User: The target is a lysozyme from Bacteroidota.

Target sequence: MAKITTVSDQCLQLIEQFECGGNVGKYLAAYKCPAGVWTIGIGTTVYPNGQKVKAGDIATKEQAYEYLQHDLQTTEVLVDSYTTDKVNQHQFDALVSFAYNVGTGALKGSTLLKKVNVNPADPTIRAEFNKWVNGGGKVLPGLIKRRAAEADLYFS

Starting minibinder: SELEKQMPILQDLIDIFMRLAEMLAKGEGDPEEIERRFERTARLIVAQIPKIMRVYRREKKKQQ

The predicted pose of the binder on its target:
């Protein structure tokens, strides 16, 4: 049985939902995210060549998806390394989406990952996703929704 | 600091790369799969270096 090492379209769709409301077409010109960082497409801030997104940059839809796939490569390799062969595609997708949003270091040190590695079917894993709802020192409703969607994907 | 966040990512990639290299040398696992993962991880290590250097230079400029 081959180890799962790449996300499915479900991961990409989930990230698109929360980064651009499921409509990347509205974000093909560079824009500032709430933290003041130049962003394009589906949450891209650094291009595949290592240059930062800057004011006036334009992408096609196809480029935006290419950038997201490239943005996820390091996260995919790290999540694959952190987990056992027992995670299925949906579980991998959810963990990559989570680590992409909160950081691979946060996943690595989390109780979420520890529980996944003991038993990926452990139902208390849902609650571990739902702990990660703080931004800027406060609970953010958008993160509550995002973690719930990631937990739903994980158990689907 | 941002360097403190980025350096562990590079370290993890290097550790993965070395484990894959050992598997190739010992003939462990599916050789086509291990070779593909080895090459992908090598490319990600190379790509991580410019990211770290940009962070380093930006933080160094803040001291000036």
């Amino acid at each position: 049985m081959a180890k799962i090492t790449t996300v499915s379209d479900q991961c990409l769709q989930l990230i698109e939902q929360f980064e651009c409301g499921g409509n990347v077409g509205k974000y093909l010109a560079a824009y500032k995210c709430p933290a003041g960082v130049w962003t394009i497409g589906i949450g891209t801030t650094v291009y595949p060549n290592g240059q930062k997104v800057k004011a006036g940059d334009i992408a096609t839809k196809e480029q935006a998806y290419e950038y997201l796939q490239h943005d996820l490569q390091t996260t995919e390799v790290l999540v694959d390394s952190y987990t056992t062969d027992k995670v299925n595609q949906h579980q991998f997708d959810a963990l990559v989406s989570f680590a992409y949003n909160v950081g691979t270091g946060a996943l690595k040190g989390s109780t979420l990952l520890k529980k996944v590695n003991v038993n990926p079917a452990d139902p208390t894993i849902r609650a571990e996703f739902n702990k990660w709802v703080n931004g800027g020192g406060k609970v953010l409703p958008g993160l509550i929704k995002r973690r719930a969607a990631e937990a739903d994907l994980y158990f689907s | 600091s941002e360097l403190e966040k980025q350096m562990p990512i590079l370290q993890d990639l290097i550790d993965i790369f070395m484990r894959l290299a050992e598997m190739l040398a010992k003939g462990e696992g599916d050789p086509e799969e291990i070779e593909r993962r080895f090459e992908r991880t090598a490319r990600l290590i190379v790509a991580q270096i410019p990211k770290i250097m940009r962070v380093y230079r930006r933080e160094k400029k803040k001291q000036q």

Advisor: Binding has not been measured; all structures and outcomes here are computed predictions.

User: The first step is P31R. Binder Pro31, in helix 2, has no steady contact with the target. After this replacement, is the binder predicted to bind more or less avidly?

Advisor: Apparently neither; predicted binding looks unchanged. Arginine finds no partner either, probably because the position lies away from the interface. The starting design remains the baseline, the best so far, on which each step builds.

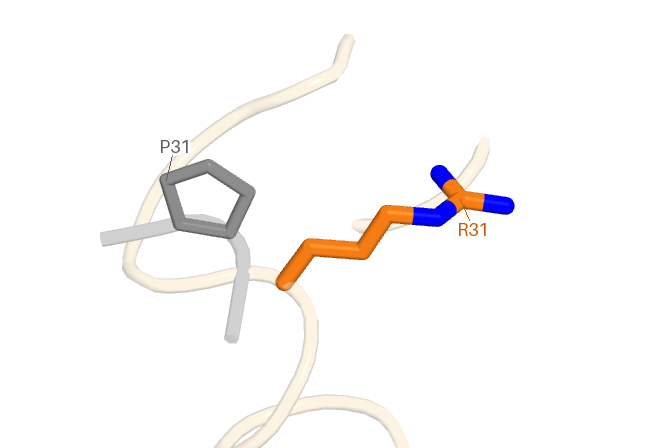
P31R, with no target residue near enough to draw; close-ups show the old side chain in gray, the new in orange and target residues in blue. Only one of the repeated predictions is pictured each time, with dashes for its possible hydrogen bonds; the text goes by what most predictions agree on, which may be fewer bonds.

User: Binder Arg58, in helix 2, sits near the target's Lys52, another positive charge. If we introduce R58Y, should we expect the binder to improve?

Advisor: No, expect no meaningful change. Tyrosine removes the like-charge pairing but forms no lasting contact, which suggests the repulsion costs little. The baseline stays.

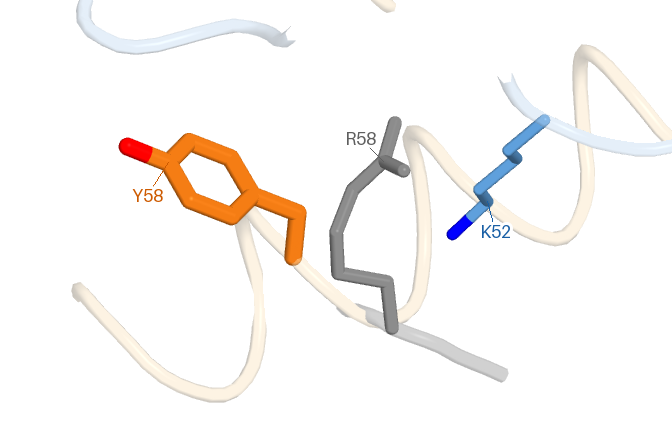
R58Y beside target Lys52.

User: Estimate whether R58A, which trims that same side chain near target Lys52, improves, impairs or maintains binding.

Advisor: It likely maintains predicted binding. Alanine does not engage the target, and again simply removing the charge seems insufficient. Arg58 stays in the baseline.

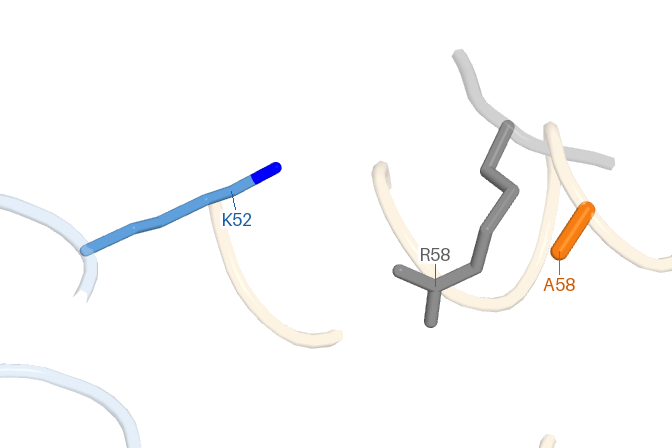
R58A beside target Lys52.

User: Binder Leu13, in helix 1, rests against target Leu78. In helix 2, Arg40 forms a salt bridge with target Glu76 and touches Val77, while binder Leu44 lies against target Gln73 and Val77. Does the L13V, R40A, L44S variant enhance predicted binding?

Advisor: No, it reduces predicted binding. Val13 still meets target Leu78, but Ala40 only grazes Val77, and Ser44 hydrogen-bonds to target Thr74. Binder Arg43, Gln48 and Arg54 gain contacts with target Gln73, Thr74 and Lys52 respectively. These apparently cannot offset the lost side-chain bulk, and the baseline stands.

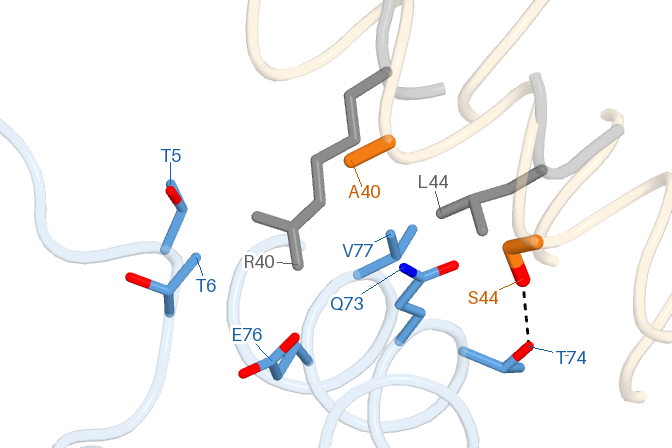
L44S and R40A with target Gln73, Thr74, Glu76 and Val77.

User: Binder Ile9, in helix 1, touches target Leu78, and Leu44 covers target Gln73 and Val77. After I9Y and L44Q, is modelled binding more or less avid?

Advisor: Far less avid, the prediction suggests. No reliable bound arrangement emerges, so the new contacts are unknown. Either a bulky ring or a polar amide could disturb the hydrophobic packing. Neither is kept.

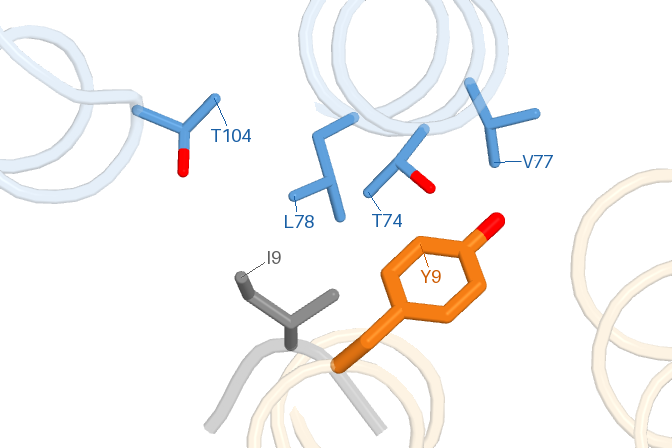
I9Y with target Thr74, Val77, Leu78 and Thr104.

User: Binder Leu13 contacts target Leu78, and Arg40 reaches target Glu76 and Val77. If we introduce L13F and R40L, should we expect improvement?

Advisor: No, expect a decline. Phe13 spreads over target Thr74, Val77 and Leu78, while Leu40 meets target Gln73 and Val77 without the salt bridge. The ring may crowd the interface, or the lost charge may matter; this step cannot separate them. The baseline is unchanged.

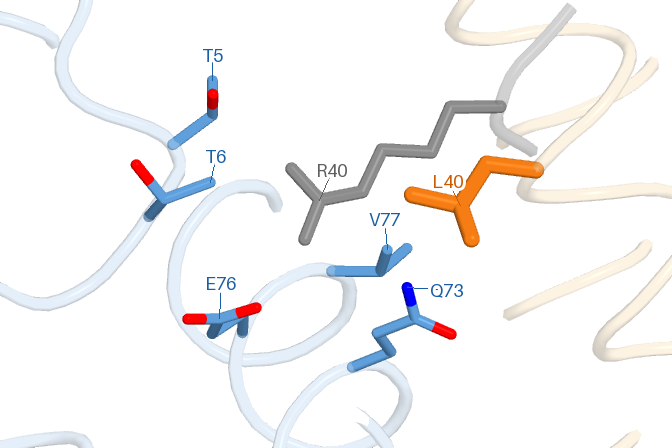
R40L with target Gln73, Glu76 and Val77.

User: Binder Asp12, in helix 1, touches target Leu78, hydrogen-bonds to Tyr82 and pairs with Lys108. Binder Arg37, in helix 2, pairs with target Asp80. Estimate whether D12K with R37F improves, impairs or maintains binding.

Advisor: It likely impairs predicted binding severely. The binder cannot be placed with confidence. Lysine would face a like charge and phenylalanine cannot form a salt bridge, so lost charge complementarity is a plausible cause. Both are dropped.

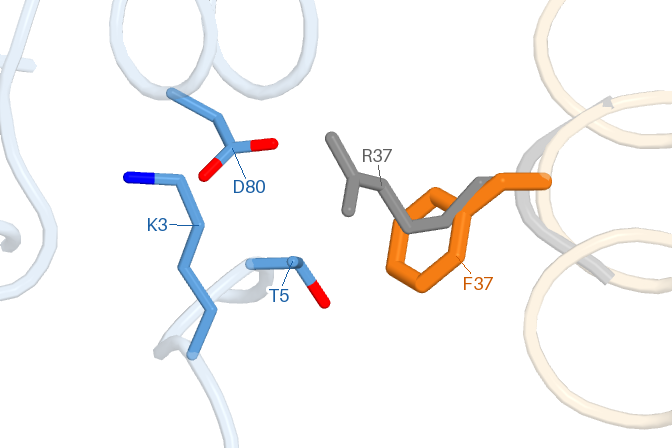
R37F, overlaid on the baseline pose, with target Lys3, Thr5 and Asp80.

User: Binder Arg36, in helix 2, just brushes target Thr5, while Arg40 engages target Glu76 and Val77. Does the R36A, R40W variant enhance predicted binding?

Advisor: No, it is predicted to reduce binding. The binder's position becomes uncertain, leaving no dependable contacts to explain why. Tryptophan may be too large here, but its effect is not isolated. The baseline holds.

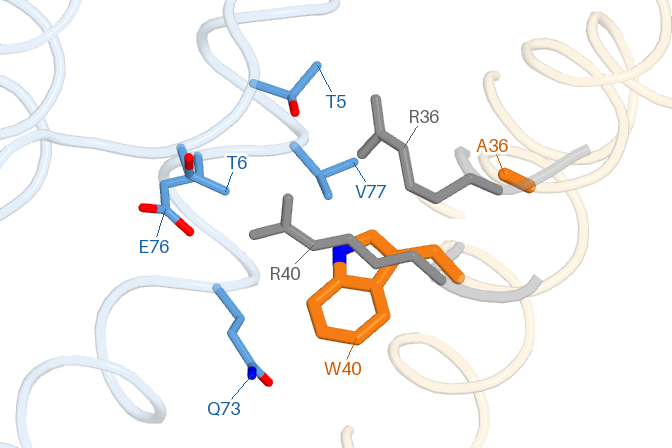
R40W and R36A with target Thr5, Glu76 and Val77.

User: Binder Ile16, in helix 1, sits against target Val77 and Ser81, and Arg36 skims target Thr5. After I16V and R36Q, is modelled binding more or less avid?

Advisor: More avid, it seems from the prediction. Val16 keeps target Val77 but releases Ser81, Gln36 has no stable partner, and binder Leu13 gains target Thr74. The smaller valine may let helix 1 settle better, though either replacement could be responsible. Both enter the baseline.

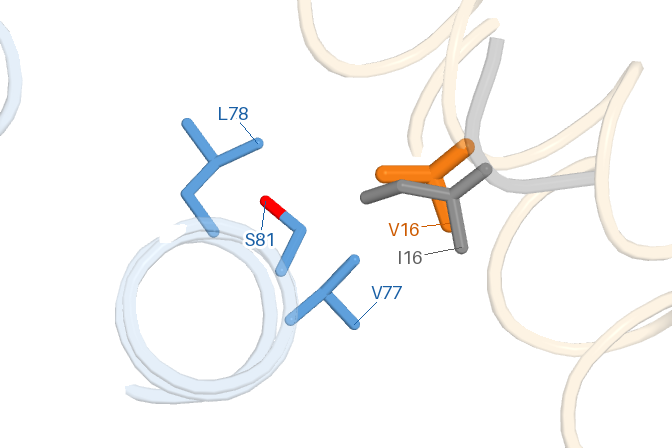
I16V with target Val77, Leu78 and Ser81.

User: Binder Arg40 still meets target Glu76 and Val77, and Leu44 meets target Gln73 and Val77. If we introduce R40Y and L44S, should we expect improvement?

Advisor: No, expect a steep decline. There is no trustworthy pose to inspect. Serine would strip nonpolar cover from target Val77 while tyrosine gives up the salt bridge, which may together unseat helix 2. Neither carries forward.

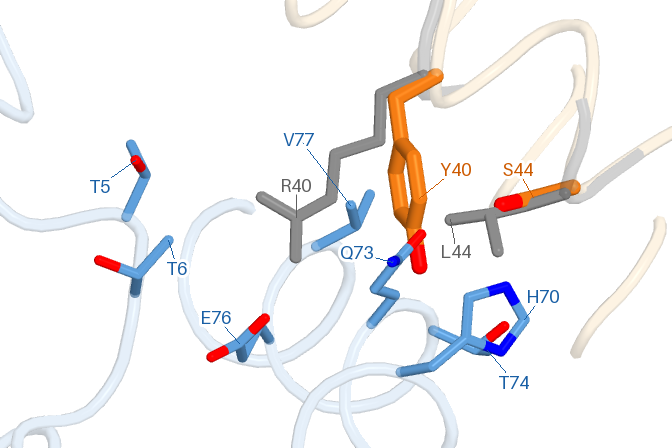
R40Y and L44S, overlaid on the baseline pose, with target Gln73, Thr74, Glu76 and Val77.

User: Binder Leu44 contacts target Gln73 and Val77, and Arg54, further along helix 2, leans on target Lys52. Estimate the effect of L44K with R54Y.

Advisor: The pair likely impairs binding greatly, according to the prediction, and yields no well-defined complex. Burying lysine's charge against a valine would be costly, although the tyrosine may contribute too. The baseline stays.

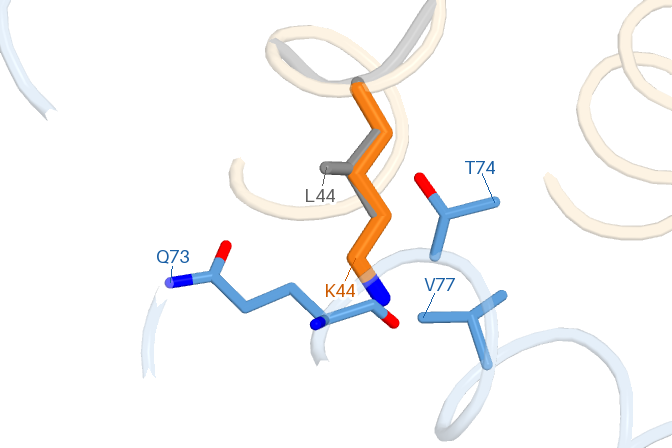
L44K, overlaid on the baseline pose, with target Gln73, Thr74 and Val77.

User: Binder Ala47 and Pro50, in helix 2, lack steady target contacts, and Arg58 remains near target Lys52. Does the A47E, P50A, R58E variant enhance predicted binding?

Advisor: Yes, it enhances predicted binding. Glu47 hydrogen-bonds to target His70, and Glu58 forms a salt bridge with target Lys52, an attraction that neither tyrosine nor alanine offers. Ala50 has no regular contact, but removing proline may steady the helix. The credit cannot be divided, and all three join the baseline.

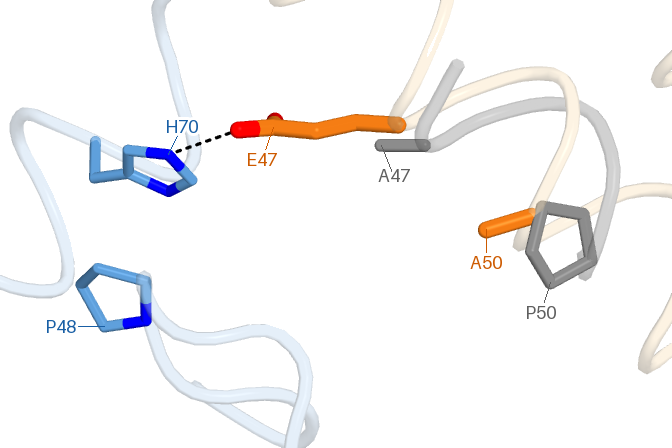
A47E and P50A with target Pro48 and His70.

User: Binder Arg54 now only grazes target Val46, Gly50 and Lys52, while Leu44 still covers target Gln73 and Val77. After L44N and R54W, is modelled binding more or less avid?

Advisor: Less avid, the prediction suggests. Asn44 touches target Gln73 and hydrogen-bonds to Thr74, including its backbone, while Trp54 hardly reaches target Lys52. Binder Val16 shifts from target Val77 to Ser81, and binder Thr41 picks up Val77. Hydrogen bonds may be a poor substitute for leucine's packing. Neither replacement is kept.

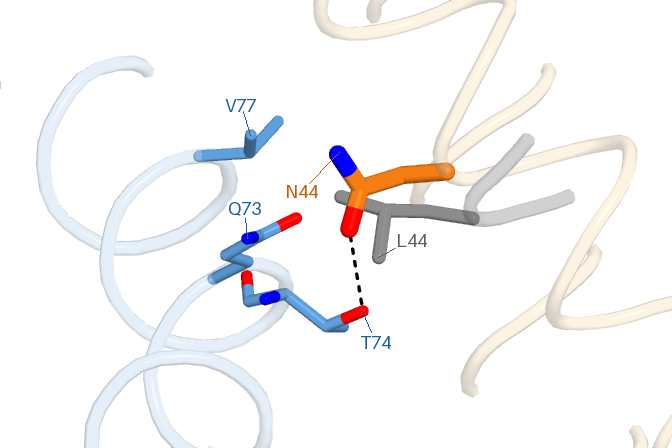
L44N with target Gln73, Thr74 and Val77.

User: Neither binder Pro8, in helix 1, nor Lys62, in helix 2, consistently touches the target. If we introduce P8N and K62A, should we expect improvement?

Advisor: Yes, improvement is expected. Asn8 and Ala62 form no steady contacts either, so the interface does not explain the gain. Losing proline might favor a more regular helix 1. This variant becomes the baseline.

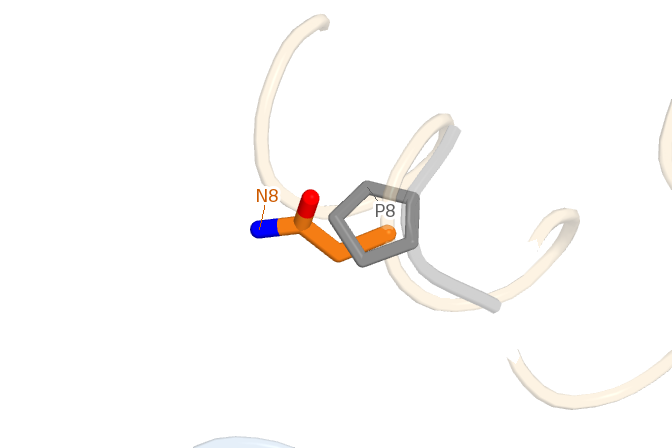
P8N, with no target residue close enough to draw.

User: In this baseline, binder Arg40 only skims target Thr5, Thr6, Gln73 and Val77. Estimate whether R40L alone improves, impairs or maintains binding.

Advisor: It likely improves predicted binding. Leu40 touches target Gln73 and Val77 only lightly, so contacts say little about why. A helix-friendly, nonpolar side chain may suit this edge of the interface. Leu40 joins the baseline. The earlier decline with L13F and R40L may therefore reflect the phenylalanine, though the surrounding sequence differs.

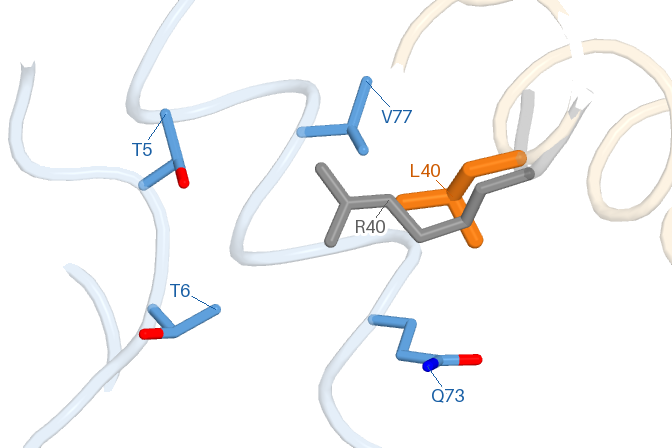
R40L with target Thr5, Thr6, Gln73 and Val77.

User: Binder Leu13 lies against target Thr74 and Leu78, and Leu44 against target Gln73 and Val77. Does the L13M, L44N variant enhance predicted binding?

Advisor: No, it sharply reduces predicted binding, and no convincing docked arrangement remains. A flexible methionine and a polar asparagine may loosen the packing of both helices at once. The baseline keeps its leucines.

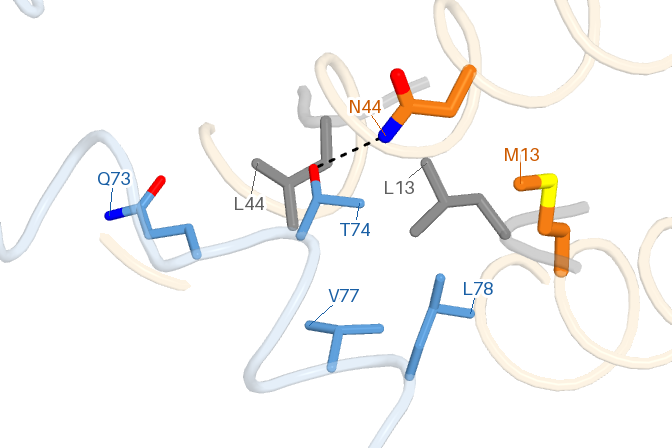
L13M and L44N with target Gln73, Thr74, Val77 and Leu78.

User: Binder Asp12 touches target Leu78, hydrogen-bonds to Tyr82 and pairs with Lys108; binder Glu47 hydrogen-bonds to target His70. After D12I and E47F, is modelled binding more or less avid?

Advisor: Far less avid, by the prediction. Ile12 rests on target Leu78 and Tyr82, and Phe47 on target Val46, Pro48 and His70. Binder Ile9 and Leu13 also gain target Leu78 and Val77 respectively. The added packing apparently cannot replace the lost hydrogen bonds and salt bridge. The baseline stands.

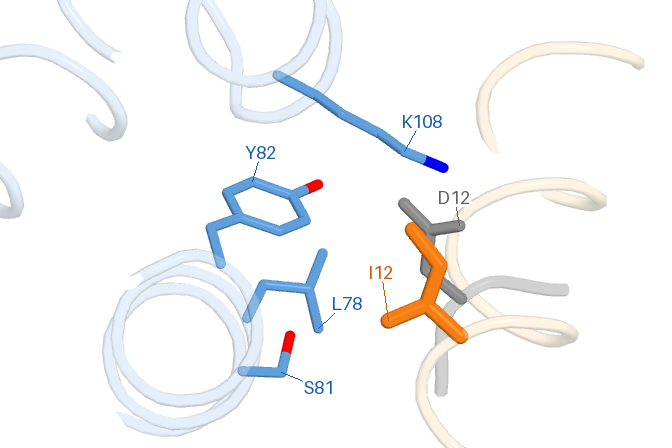
D12I with target Leu78, Ser81, Tyr82 and Lys108.

User: Binder Arg19, in helix 1, brushes target Ser81, and Leu40 brushes target Gln73 and Val77. If we introduce R19A and L40R, should we expect improvement?

Advisor: No, expect a decline. Ala19 has no lasting contact, while Arg40 regains its salt bridge to target Glu76 and its packing against Val77. This fits the earlier preference for leucine and suggests that a salt bridge is not always a net gain, though R19A may share the blame. Neither is adopted.

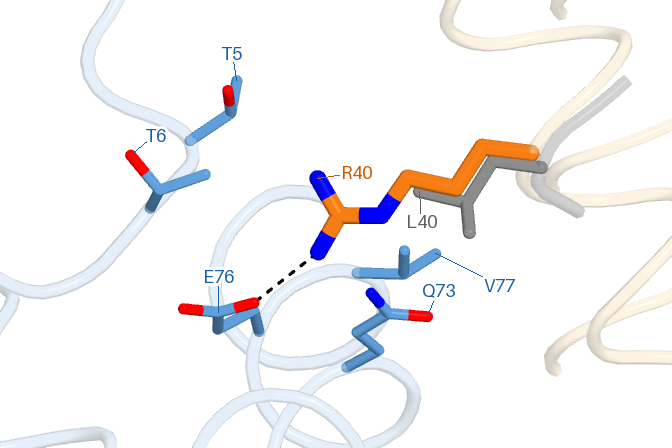
L40R with target Gln73, Glu76 and Val77.

User: Binder Arg37 pairs with target Asp80, Leu44 covers target Gln73 and Val77, and Glu47 hydrogen-bonds to target His70. Estimate the effect of R37K, L44Y and E47N together.

Advisor: They likely impair predicted binding severely, leaving the binder without a reliable placement. The shorter lysine and asparagine may miss their partners, and tyrosine may not fit leucine's space. The baseline is retained.

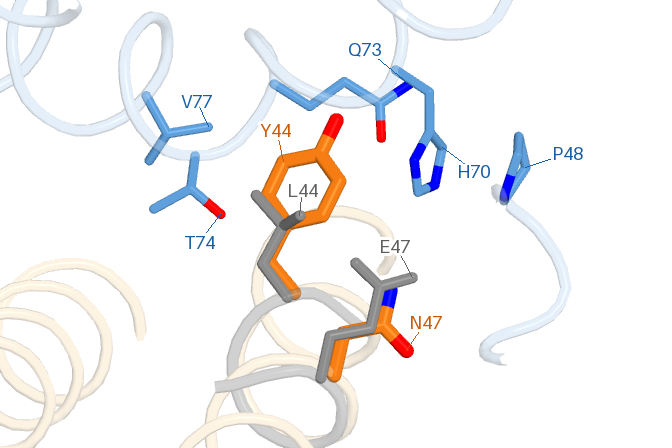
L44Y and E47N, overlaid on the baseline pose, with target Pro48, His70, Gln73, Thr74 and Val77.

User: Which design is best overall?

Advisor: It carries P8N, I16V, R36Q, R40L, A47E, P50A, R58E and K62A. It is predicted to bind far better than the start, with a confidently modelled interface.

Final sequence: SELEKQMNILQDLIDVFMRLAEMLAKGEGDPEEIEQRFELTARLIVEQIAKIMRVYREEKKAQQ

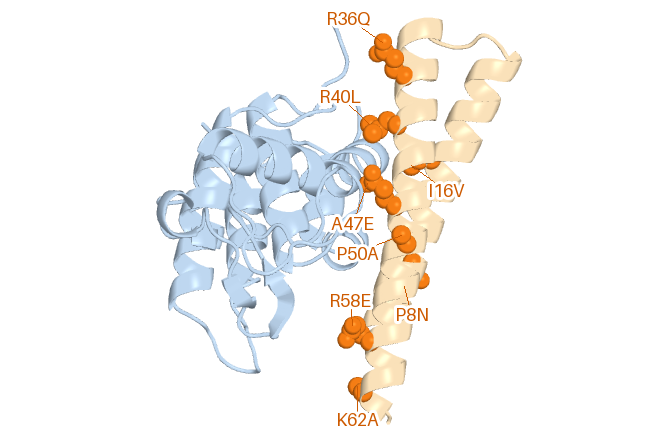
The final complex, with the target pale blue, the binder pale orange and side chains that differ from the start as orange spheres.

User: What does this target want from a binder?

Advisor: The predictions favor moderately sized aliphatic side chains against the target helix bearing Gln73, Thr74, Val77 and Leu78. Binder Leu13, Val16 and Leu44 supply that core. Leu40 sits at its edge and is the only gain isolated as a single replacement.

Around the core, they favor matched polar partners: binder Asp12 with target Tyr82 and Lys108, Arg37 with target Asp80, Arg43 with target His70 and Gln73, and Glu47 with target His70. Binder Arg54 rests against the target's loop residue Lys52. An acidic residue at binder position 58 and the removal of prolines at 8 and 50 also accompany gains.

They disfavor variants with polar, charged or aromatic residues at binder position 44, aromatic rings at 13 or 40, or the loss of Asp12, Arg37 or Glu47. Those warnings come from combined replacements, so each position's share is uncertain. Extra contacts alone do not assure better predicted binding, especially when they displace well-matched chemistry.